# Reading a Nanobody Interface on Holo-[acyl-carrier-protein] Synthase

The target is a bacterial holo-[acyl-carrier-protein] synthase, the enzyme that attaches the phosphopantetheine arm to acyl carrier protein. The binder is a nanobody of 123 residues. Both chains are numbered sequentially from their first residue, so the nanobody numbers do not follow an antibody scheme.

Target sequence: MYIGIDIIEIKRIERLFSSNEGFLRKIYTEKEVEYCNQKKNKYQHFAARFATKEAVFKALGTGWIGAMKWTDIELLNDEMGKPYLNLYGSVKELANKKNINNISVSVSHCRDYAIAQVLLVPGSM

Starting nanobody: QVQLQESGGGLVQAGGSLRLSCAASGQNFEDYDVGWFRQAPGKEREFVALIRSISGSTYYADSVQGRFTISRDNAETTVYLQMNSLKPEDTAVYYCAARGIVFSFGPDGFEYWGQGTQVTVSS

The starting nanobody uses all three of its loops. In CDR1, Asp31 forms a salt bridge with target Arg12 and Arg15. In CDR2, Arg52 pairs with target Glu54 and lies against Trp70, Ile54 sits among Ile8, Arg12 and Phe50, and Tyr59 covers Thr62 and Gly63. In CDR3, Ile101 meets Leu16 and Phe50, Val102 meets Phe23 and Lys26, Phe103 meets Trp70, and Phe105 reaches Phe57, Met68 and Lys69. The target surface is therefore mostly greasy and aromatic, with charges scattered through it.

Nobody has measured binding here: every structure and every outcome below is computed by a structure prediction model.

## 1. S53A and F103P

Problem. Ser53 in CDR2 becomes alanine, losing its hydroxyl, and Phe103 in CDR3 becomes proline, losing its ring. What happens to binding?

Solution. Predicted affinity is about unchanged, so the starting design remains the running best. Ser53 only grazes target Arg12, and Ala53 only grazes Glu54. Phe103 gives up its place against Trp70, and Pro103 makes just a faint contact with Lys26. Elsewhere, binder Arg99 comes to rest on Trp64 while Phe105 leaves Met68. The new contact may offset the lost ones.

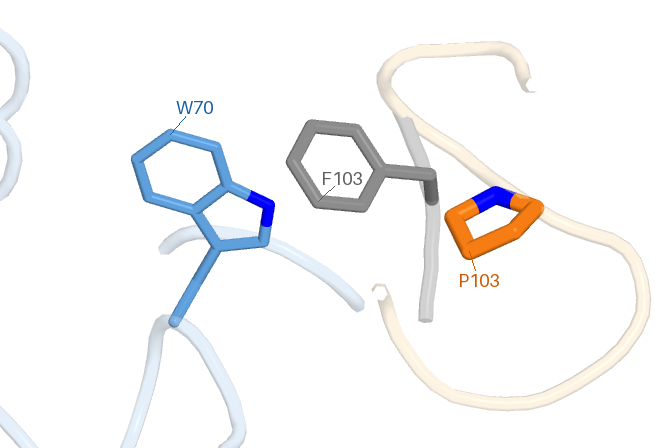
F103P with target Trp70; the old side chain is gray, the new one orange and the target's residues blue. The close-ups each come from a single predicted structure, whose polar contacts are dashed; the discussion ignores those that don't recur across predictions.

## 2. D31E and L50I

Problem. In CDR1, Asp31 becomes glutamate, which keeps the charge on a longer side chain. In CDR2, Leu50 becomes isoleucine, a greasy residue of another shape. Are such conservative swaps harmless?

Solution. Computed binding goes down, and the running best stays. Asp31 had its salt bridge with target Arg12 and Arg15, while Leu50 only skimmed Gly63. The model does not place this mutant reliably, so its new contacts are unknown. The extra length of Glu31 may fit poorly, but the two swaps are not separated.

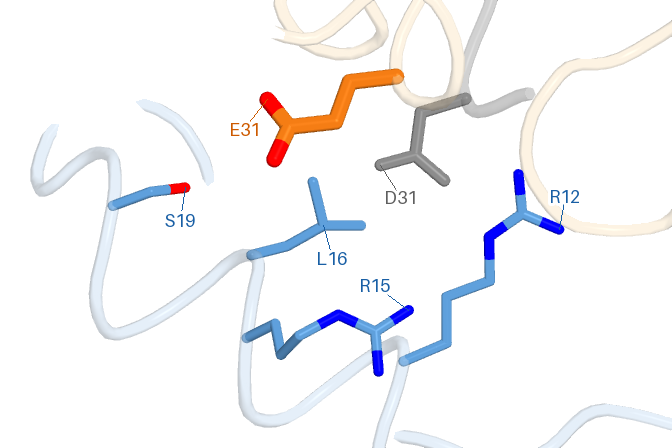
D31E with target residues Arg12, Arg15, Leu16 and Ser19.

## 3. D31E and R52Q

Problem. Asp31 again becomes glutamate, now alongside a CDR2 swap: Arg52 becomes glutamine, which is polar but uncharged. How does this pair fare?

Solution. Predicted affinity is much lower, and the mutant is set aside. Arg52 had paired with target Glu54 and lain against Trp70, while Asp31 held Arg12 and Arg15. The mutant's pose is too uncertain to read. Gln52 can neither form the salt bridge nor offer Trp70 a truly greasy surface, which may be part of the cost.

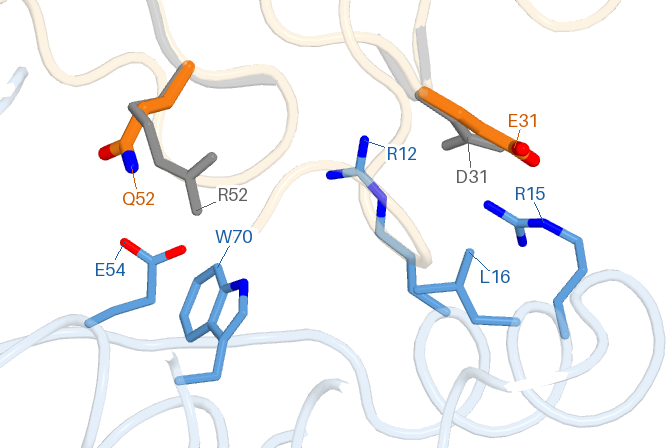
R52Q and D31E, the variant laid onto the earlier design's pose, with target residues Arg12, Arg15, Leu16, Glu54 and Trp70.

## 4. L50E and S53D

Problem. Two CDR2 positions gain negative charge: Leu50 becomes glutamate and Ser53 becomes aspartate. Can the loop take both?

Solution. The pair is predicted to impair binding badly, so the running best stands. Leu50 and Ser53 were only light neighbors of target Gly63 and Arg12, and no trustworthy arrangement emerges for the mutant. An acid near Arg12 might have been expected to help, so the likelier suspect is the charge replacing greasy Leu50, though nothing here isolates it.

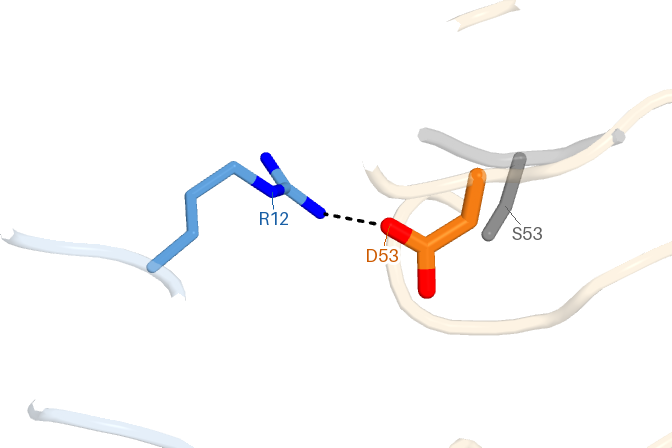
S53D with target Arg12.

## 5. R52S and F110V

Problem. Arg52 in CDR2 becomes serine, short and polar. Phe110, late in CDR3, becomes valine, which is smaller but still greasy. Does binding hold?

Solution. Computed binding goes down, and the running best is kept. Arg52 had its salt bridge with target Glu54 and its contact with Trp70; Phe110 had no lasting contact with the target. The new pose cannot be trusted in detail. Ser52 is probably too small and polar to replace what arginine did, but F110V could also contribute.

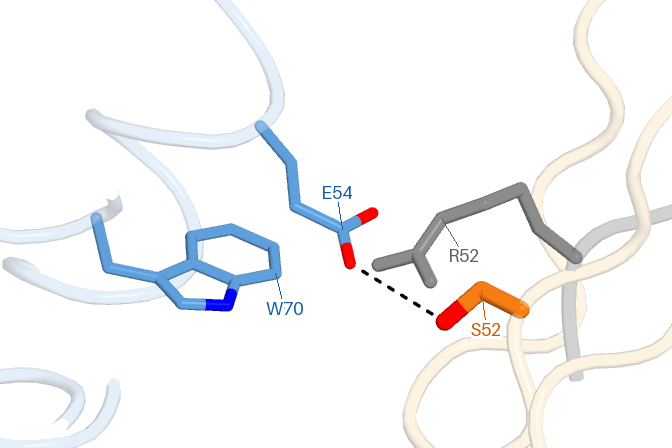
R52S with target residues Glu54 and Trp70.

## 6. D31G and G106Q

Problem. Asp31 in CDR1 is cut back to glycine, while Gly106 in CDR3 grows into glutamine. One position loses its side chain and the other gains one. What is the net effect?

Solution. Predicted affinity falls steeply, and the mutant is dropped. Asp31 had bridged target Arg12 and Arg15, and Gly106 had skirted Trp64, Ile65 and Gly66. The model offers no dependable pose for the replacement pair. Glutamine may simply be too bulky for Gly106's place, although the share owed to D31G is unknown.

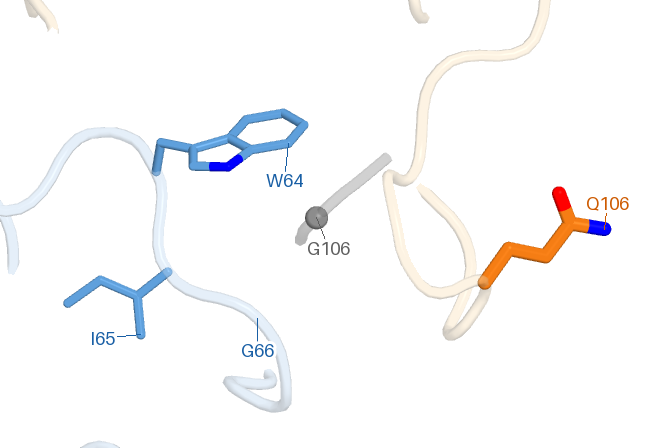
G106Q, the variant laid onto the earlier design's pose, with target residues Trp64, Ile65 and Gly66.

## 7. R52V and R99Y

Problem. Two arginines go. Arg52 in CDR2 becomes valine, small and greasy, and Arg99 in CDR3 becomes tyrosine, which is aromatic with a hydroxyl. Is losing two positive charges affordable?

Solution. This mutant is predicted to improve binding, and it becomes the running best. The whole pose shifts. Val52 gives up the salt bridge with target Glu54 but keeps its place on Trp70, and Tyr99, where arginine had no lasting contact, hydrogen-bonds to Lys26. Binder Ser57 and Tyr59 now both hydrogen-bond to Glu54. Ile101 trades Phe50 for Ile27, Ile54 leaves Arg12, and Glu30 loses its backbone hydrogen bond to Arg12. A small greasy residue plausibly suits Trp70, but the gain belongs to the pair.

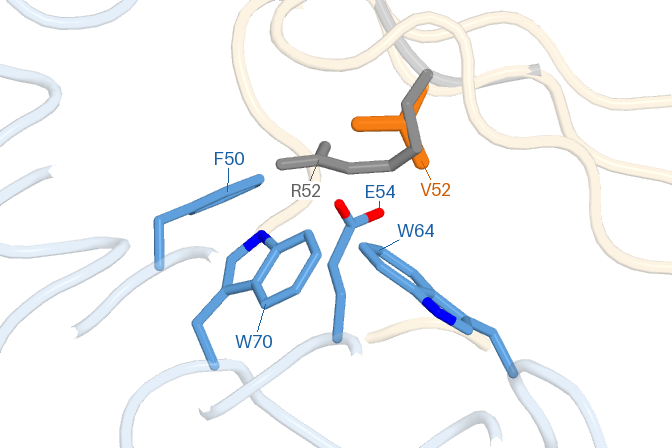
R52V, the old binder laid onto the new pose, with target residues Phe50, Glu54, Trp64 and Trp70.

## 8. I101L and F103P

Problem. In CDR3 of the new running best, Ile101 becomes leucine, a greasy residue of equal size, and Phe103 becomes proline. Does the loop notice?

Solution. Computed binding is essentially level, so the running best does not change. Ile101 had touched target Leu16, Phe23, Lys26 and Ile27; Leu101 keeps only Phe23. Phe103 had grazed Met68 and Lys69, and Pro103 makes similarly light contact with those two plus Lys26 and Trp70. The contacts do not explain why losing so much at position 101 costs so little.

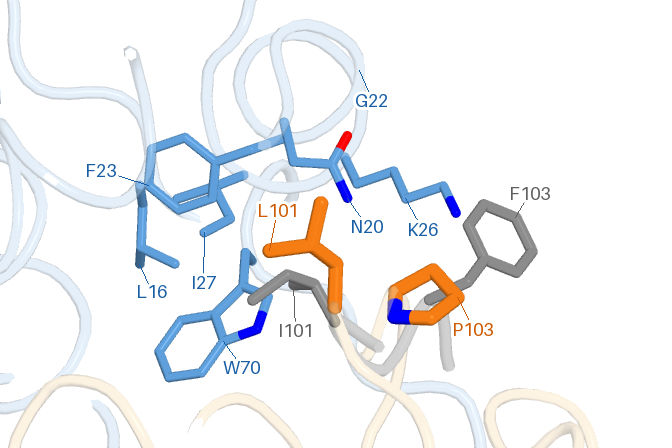
I101L and F103P with target residues Leu16, Asn20, Gly22, Phe23, Lys26, Ile27 and Trp70.

## 9. S57E and F105E

Problem. Ser57 in CDR2 and Phe105 in CDR3 both become glutamate. Where might two new negative charges lead?

Solution. Predicted affinity drops heavily, and the running best stays. Ser57 had hydrogen-bonded to target Glu54, while Phe105 lay among Phe57, Met68 and Trp70 and shared a backbone hydrogen bond with Met68. No reliable pose follows. Glu57 would probably be repelled by the like charge of Glu54, and the loss of Phe105 may add to the damage.

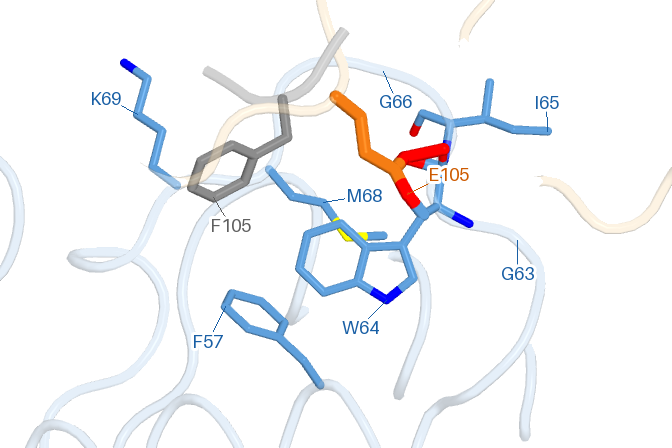
F105E with target residues Phe57, Gly63, Trp64, Ile65, Gly66, Met68 and Lys69.

## 10. V52R and F103P

Problem. Val52 goes back to the arginine of the starting design, and Phe103 again becomes proline. Does restoring the charge in CDR2 pay?

Solution. Computed binding goes down, and Val52 stays in the running best. Arg52 does regain its salt bridge with target Glu54 and still lies on Trp70. But Ser57 switches its hydrogen bond from Glu54 to Asp6, and Phe105 loses Trp70 and its backbone bond with Met68. Tyr59 gains Lys58, Ile101 gains Trp70, and Pro103 makes only light contacts. F103P was neutral in two earlier pairs, so suspicion falls on V52R, without proof.

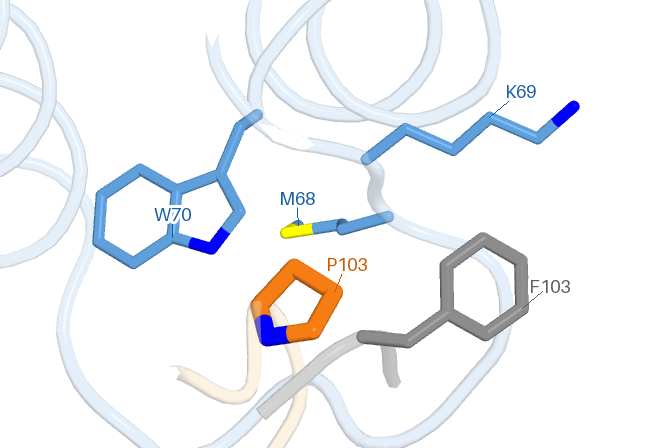
F103P, the old binder laid onto the new pose, with target residues Met68, Lys69 and Trp70.

## 11. L50D and F105V

Problem. Leu50 in CDR2 becomes aspartate, and Phe105 in CDR3 becomes valine, greasy but much smaller. Which way does binding move?

Solution. The pair is predicted to impair binding severely and is not carried forward. Leu50 had no lasting target contact in the running best, whereas Phe105 held Phe57, Met68 and Trp70. The mutant's contacts cannot be read with confidence. Val105 probably covers too little of that aromatic patch, though L50D may share the blame.

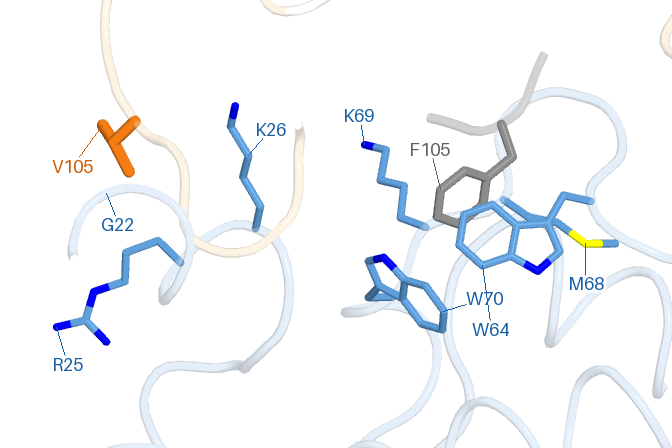
F105V, the variant laid onto the earlier design's pose, with target residues Gly22, Arg25, Lys26, Trp64, Met68, Lys69 and Trp70.

## 12. V52N and F103E

Problem. Val52 in CDR2 becomes asparagine, close in size but polar, and Phe103 in CDR3 becomes glutamate. Is polarity welcome here?

Solution. Predicted affinity is far lower, and the running best holds. Val52 had rested on target Trp70, and Phe103 had lightly met Met68 and Lys69. The model settles on no clear pose. Asn52 is likely a poorer partner for Trp70 than valine is; a negative charge near Lys69 brings no visible rescue.

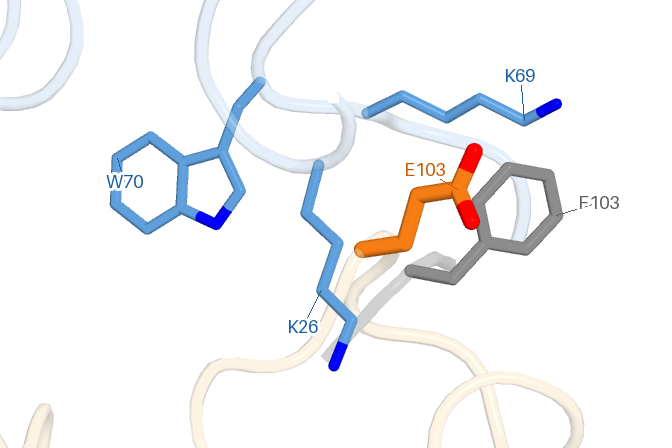
F103E with target residues Lys26, Lys69 and Trp70.

## 13. F105V and G106D

Problem. Two neighbors in CDR3 change: Phe105 becomes valine, and Gly106 becomes aspartate, gaining both bulk and charge. Can the loop keep its grip?

Solution. Computed binding goes down, and the running best is unchanged. This time the pose is readable. Val105 abandons target Phe57, Met68 and Trp70, along with the backbone bond to Met68, and rests on Trp64 instead. Asp106 loses Gly106's backbone hydrogen bond with Gly66. Glu30 regains its backbone bond to Arg12 and Val52 reaches Phe50, evidently without making up the difference. Valine's smaller surface is a plausible cause.

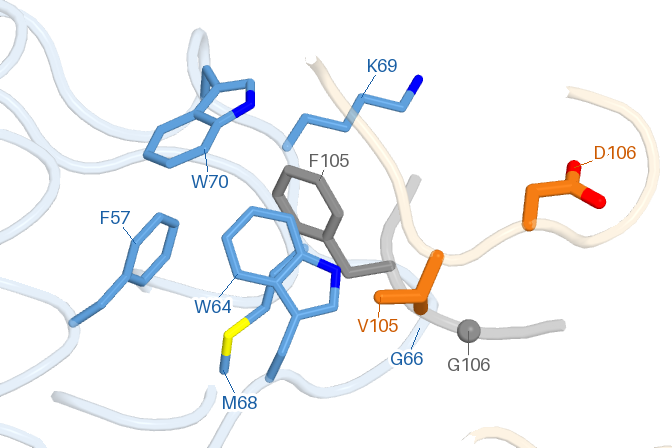
F105V and G106D with target residues Phe57, Trp64, Gly66, Met68, Lys69 and Trp70.

## 14. Y59R and F105W

Problem. Tyr59 in CDR2 becomes arginine, trading a ring for a positive charge, and Phe105 in CDR3 becomes tryptophan, a larger aromatic. Is bigger better?

Solution. Predicted affinity falls a long way, so neither swap is kept. Tyr59 had hydrogen-bonded to target Glu54, and Phe105 had filled its place by Phe57, Met68 and Trp70. The new pose is unreliable. Trp105 remains aromatic, so its extra size may be the difficulty; opposite charge alone would have favored Arg59 near Glu54.

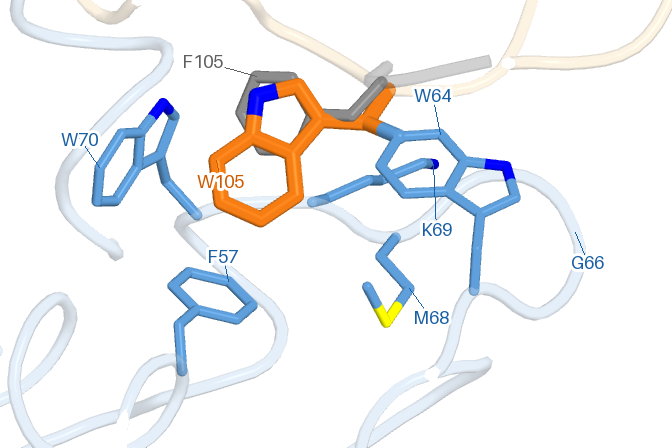
F105W with target residues Phe57, Trp64, Gly66, Met68, Lys69 and Trp70.

## 15. V52E and S104Y

Problem. Val52 in CDR2 becomes glutamate, and Ser104 in CDR3 becomes tyrosine, far larger and aromatic. How does the interface respond?

Solution. The mutant is predicted to impair binding by a wide margin, and the running best survives. Val52 had been on target Trp70, and Ser104 had lightly met Gly66, Met68 and Lys69. What replaces those contacts is unclear. Glu52 probably suffers from the like charge of nearby Glu54, while the effect of Tyr104 cannot be separated.

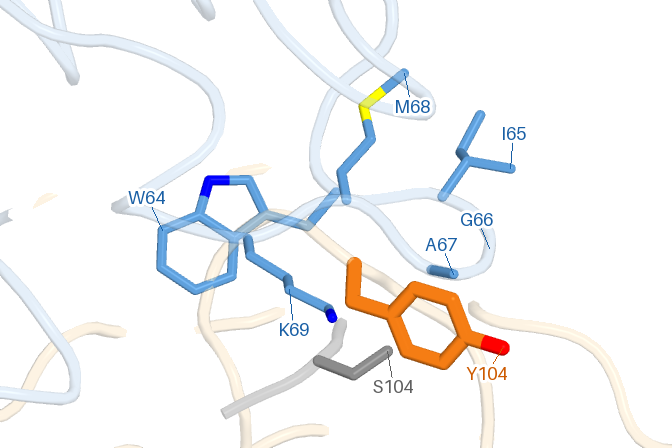
S104Y, the variant laid onto the earlier design's pose, with target residues Trp64, Ile65, Gly66, Ala67, Met68 and Lys69.

## 16. D31N and F103P

Problem. Asp31 in CDR1 becomes asparagine, nearly the same shape without the charge, and Phe103 in CDR3 becomes proline once more. Does the missing charge matter?

Solution. Predicted affinity is higher, and this mutant is the new running best. Asp31 had bridged target Arg15, and Asn31 makes no lasting contact. Pro103 settles against Lys26, and binder Ser55 gains Phe50. Since F103P changed little in two earlier pairs, D31N may matter here, but the contacts do not show why losing a salt bridge would help.

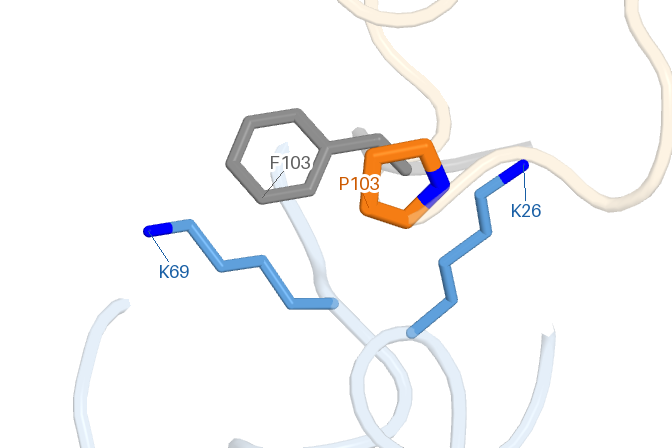
F103P with target residues Lys26 and Lys69.

## 17. G100L and I101P

Problem. In CDR3, Gly100 becomes leucine, gaining a greasy side chain, and Ile101 becomes proline, which stiffens the backbone. Do the neighbors work together?

Solution. Computed binding goes up, and the pair joins the running best. Gly100 had no lasting contact; Leu100 lies on target Phe23, and its backbone hydrogen-bonds to Lys26, a bond that residue 101 gives up. Pro101 loses Leu16 but keeps Phe23, Lys26 and Ile27. Ile54 adds Arg12 and Ile13, Tyr99 now also rests on Lys26, and Ser55 leaves Phe50. The added greasy surface of Leu100 probably helps.

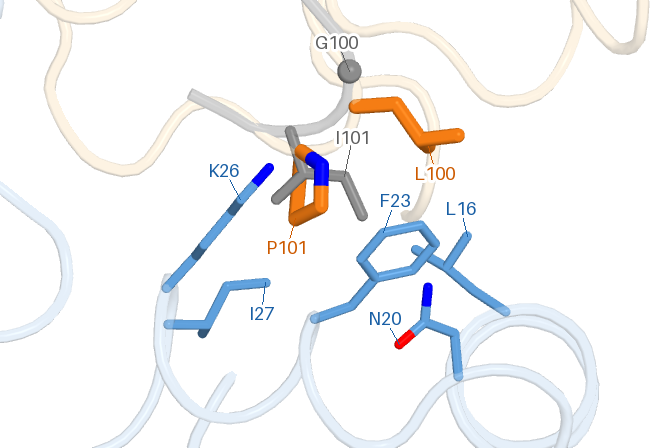
I101P and G100L with target residues Leu16, Asn20, Phe23, Lys26 and Ile27.

## 18. V52R and P101L

Problem. Val52 in CDR2 becomes arginine again, and Pro101 in CDR3 becomes leucine, more flexible and larger. Can extra reach on both loops add up?

Solution. Predicted affinity is far lower, so the running best keeps Val52 and Pro101. The pose shifts. Arg52 bridges target Glu54 and touches Trp70, and Leu101 meets Leu16, Phe23, Ile27 and Trp70, with a backbone hydrogen bond to Trp70. Asn31 hydrogen-bonds to Ser19. Yet Ser57 swaps Glu54 for Asp6, and Phe47 moves from Ile65 and Gly66 to Thr62. The contact list looks rich, and it does not explain the size of the fall.

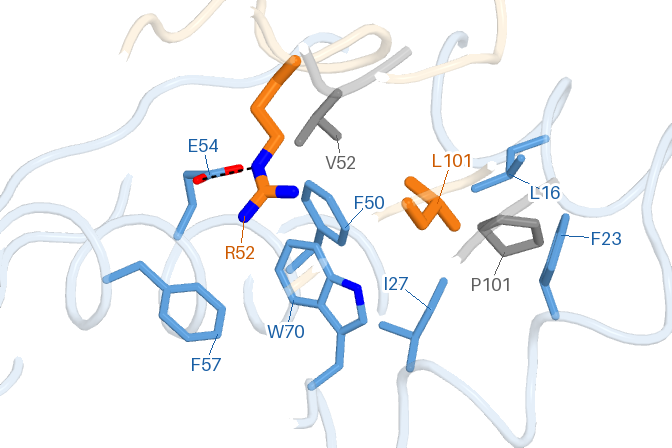
P101L and V52R with target residues Leu16, Phe23, Ile27, Phe50, Glu54, Phe57 and Trp70.

## The design that stands

The overall best is mutant 17, which carries D31N, R52V, R99Y, G100L, I101P and F103P. Its predicted affinity is far higher than that of the starting nanobody.

Final nanobody: QVQLQESGGGLVQAGGSLRLSCAASGQNFENYDVGWFRQAPGKEREFVALIVSISGSTYYADSVQGRFTISRDNAETTVYLQMNSLKPEDTAVYYCAAYLPVPSFGPDGFEYWGQGTQVTVSS

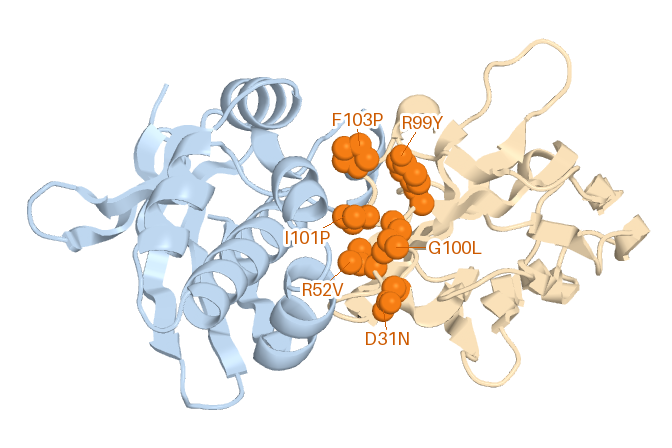
The whole final complex, with the target pale blue, the binder pale orange and the side chains that differ from the start shown as orange spheres.

## What this target wants from a binder

The predictions favor a greasy, closely fitted CDR3. Phe105 sits among target Phe57, Ile65, Met68 and Trp70, and glutamate, valine and tryptophan there all belong to losing pairs, so phenylalanine is the one to keep. Gly106 is best left small, since glutamine and aspartate both accompany losses. Leu100 and Pro101 suit the patch around Phe23, Lys26 and Ile27 as a pair, with Tyr99 beside them on Lys26. Proline at position 103 is at least tolerated.

In CDR2, position 52 favors valine against Trp70. Every pair that puts arginine, asparagine or glutamate in its place is predicted to bind worse, even when arginine recovers its salt bridge with Glu54. Ser57 and Tyr59 serve Glu54 better through hydrogen bonds, and an acid at position 57 is best avoided. Ile54 fills a greasy hollow lined by Ile8, Ile13, Leu16, Phe17 and Phe50. Leu50 is best kept, although it touches little.

In CDR1, asparagine at position 31 appears in a winning pair, while glutamate and glycine appear only in losing ones. The wider lesson is that fit outweighs charge, and that a longer contact list does not guarantee stronger predicted binding. Because the swaps always came in pairs, each of these preferences is a lead to test singly, not a settled rule.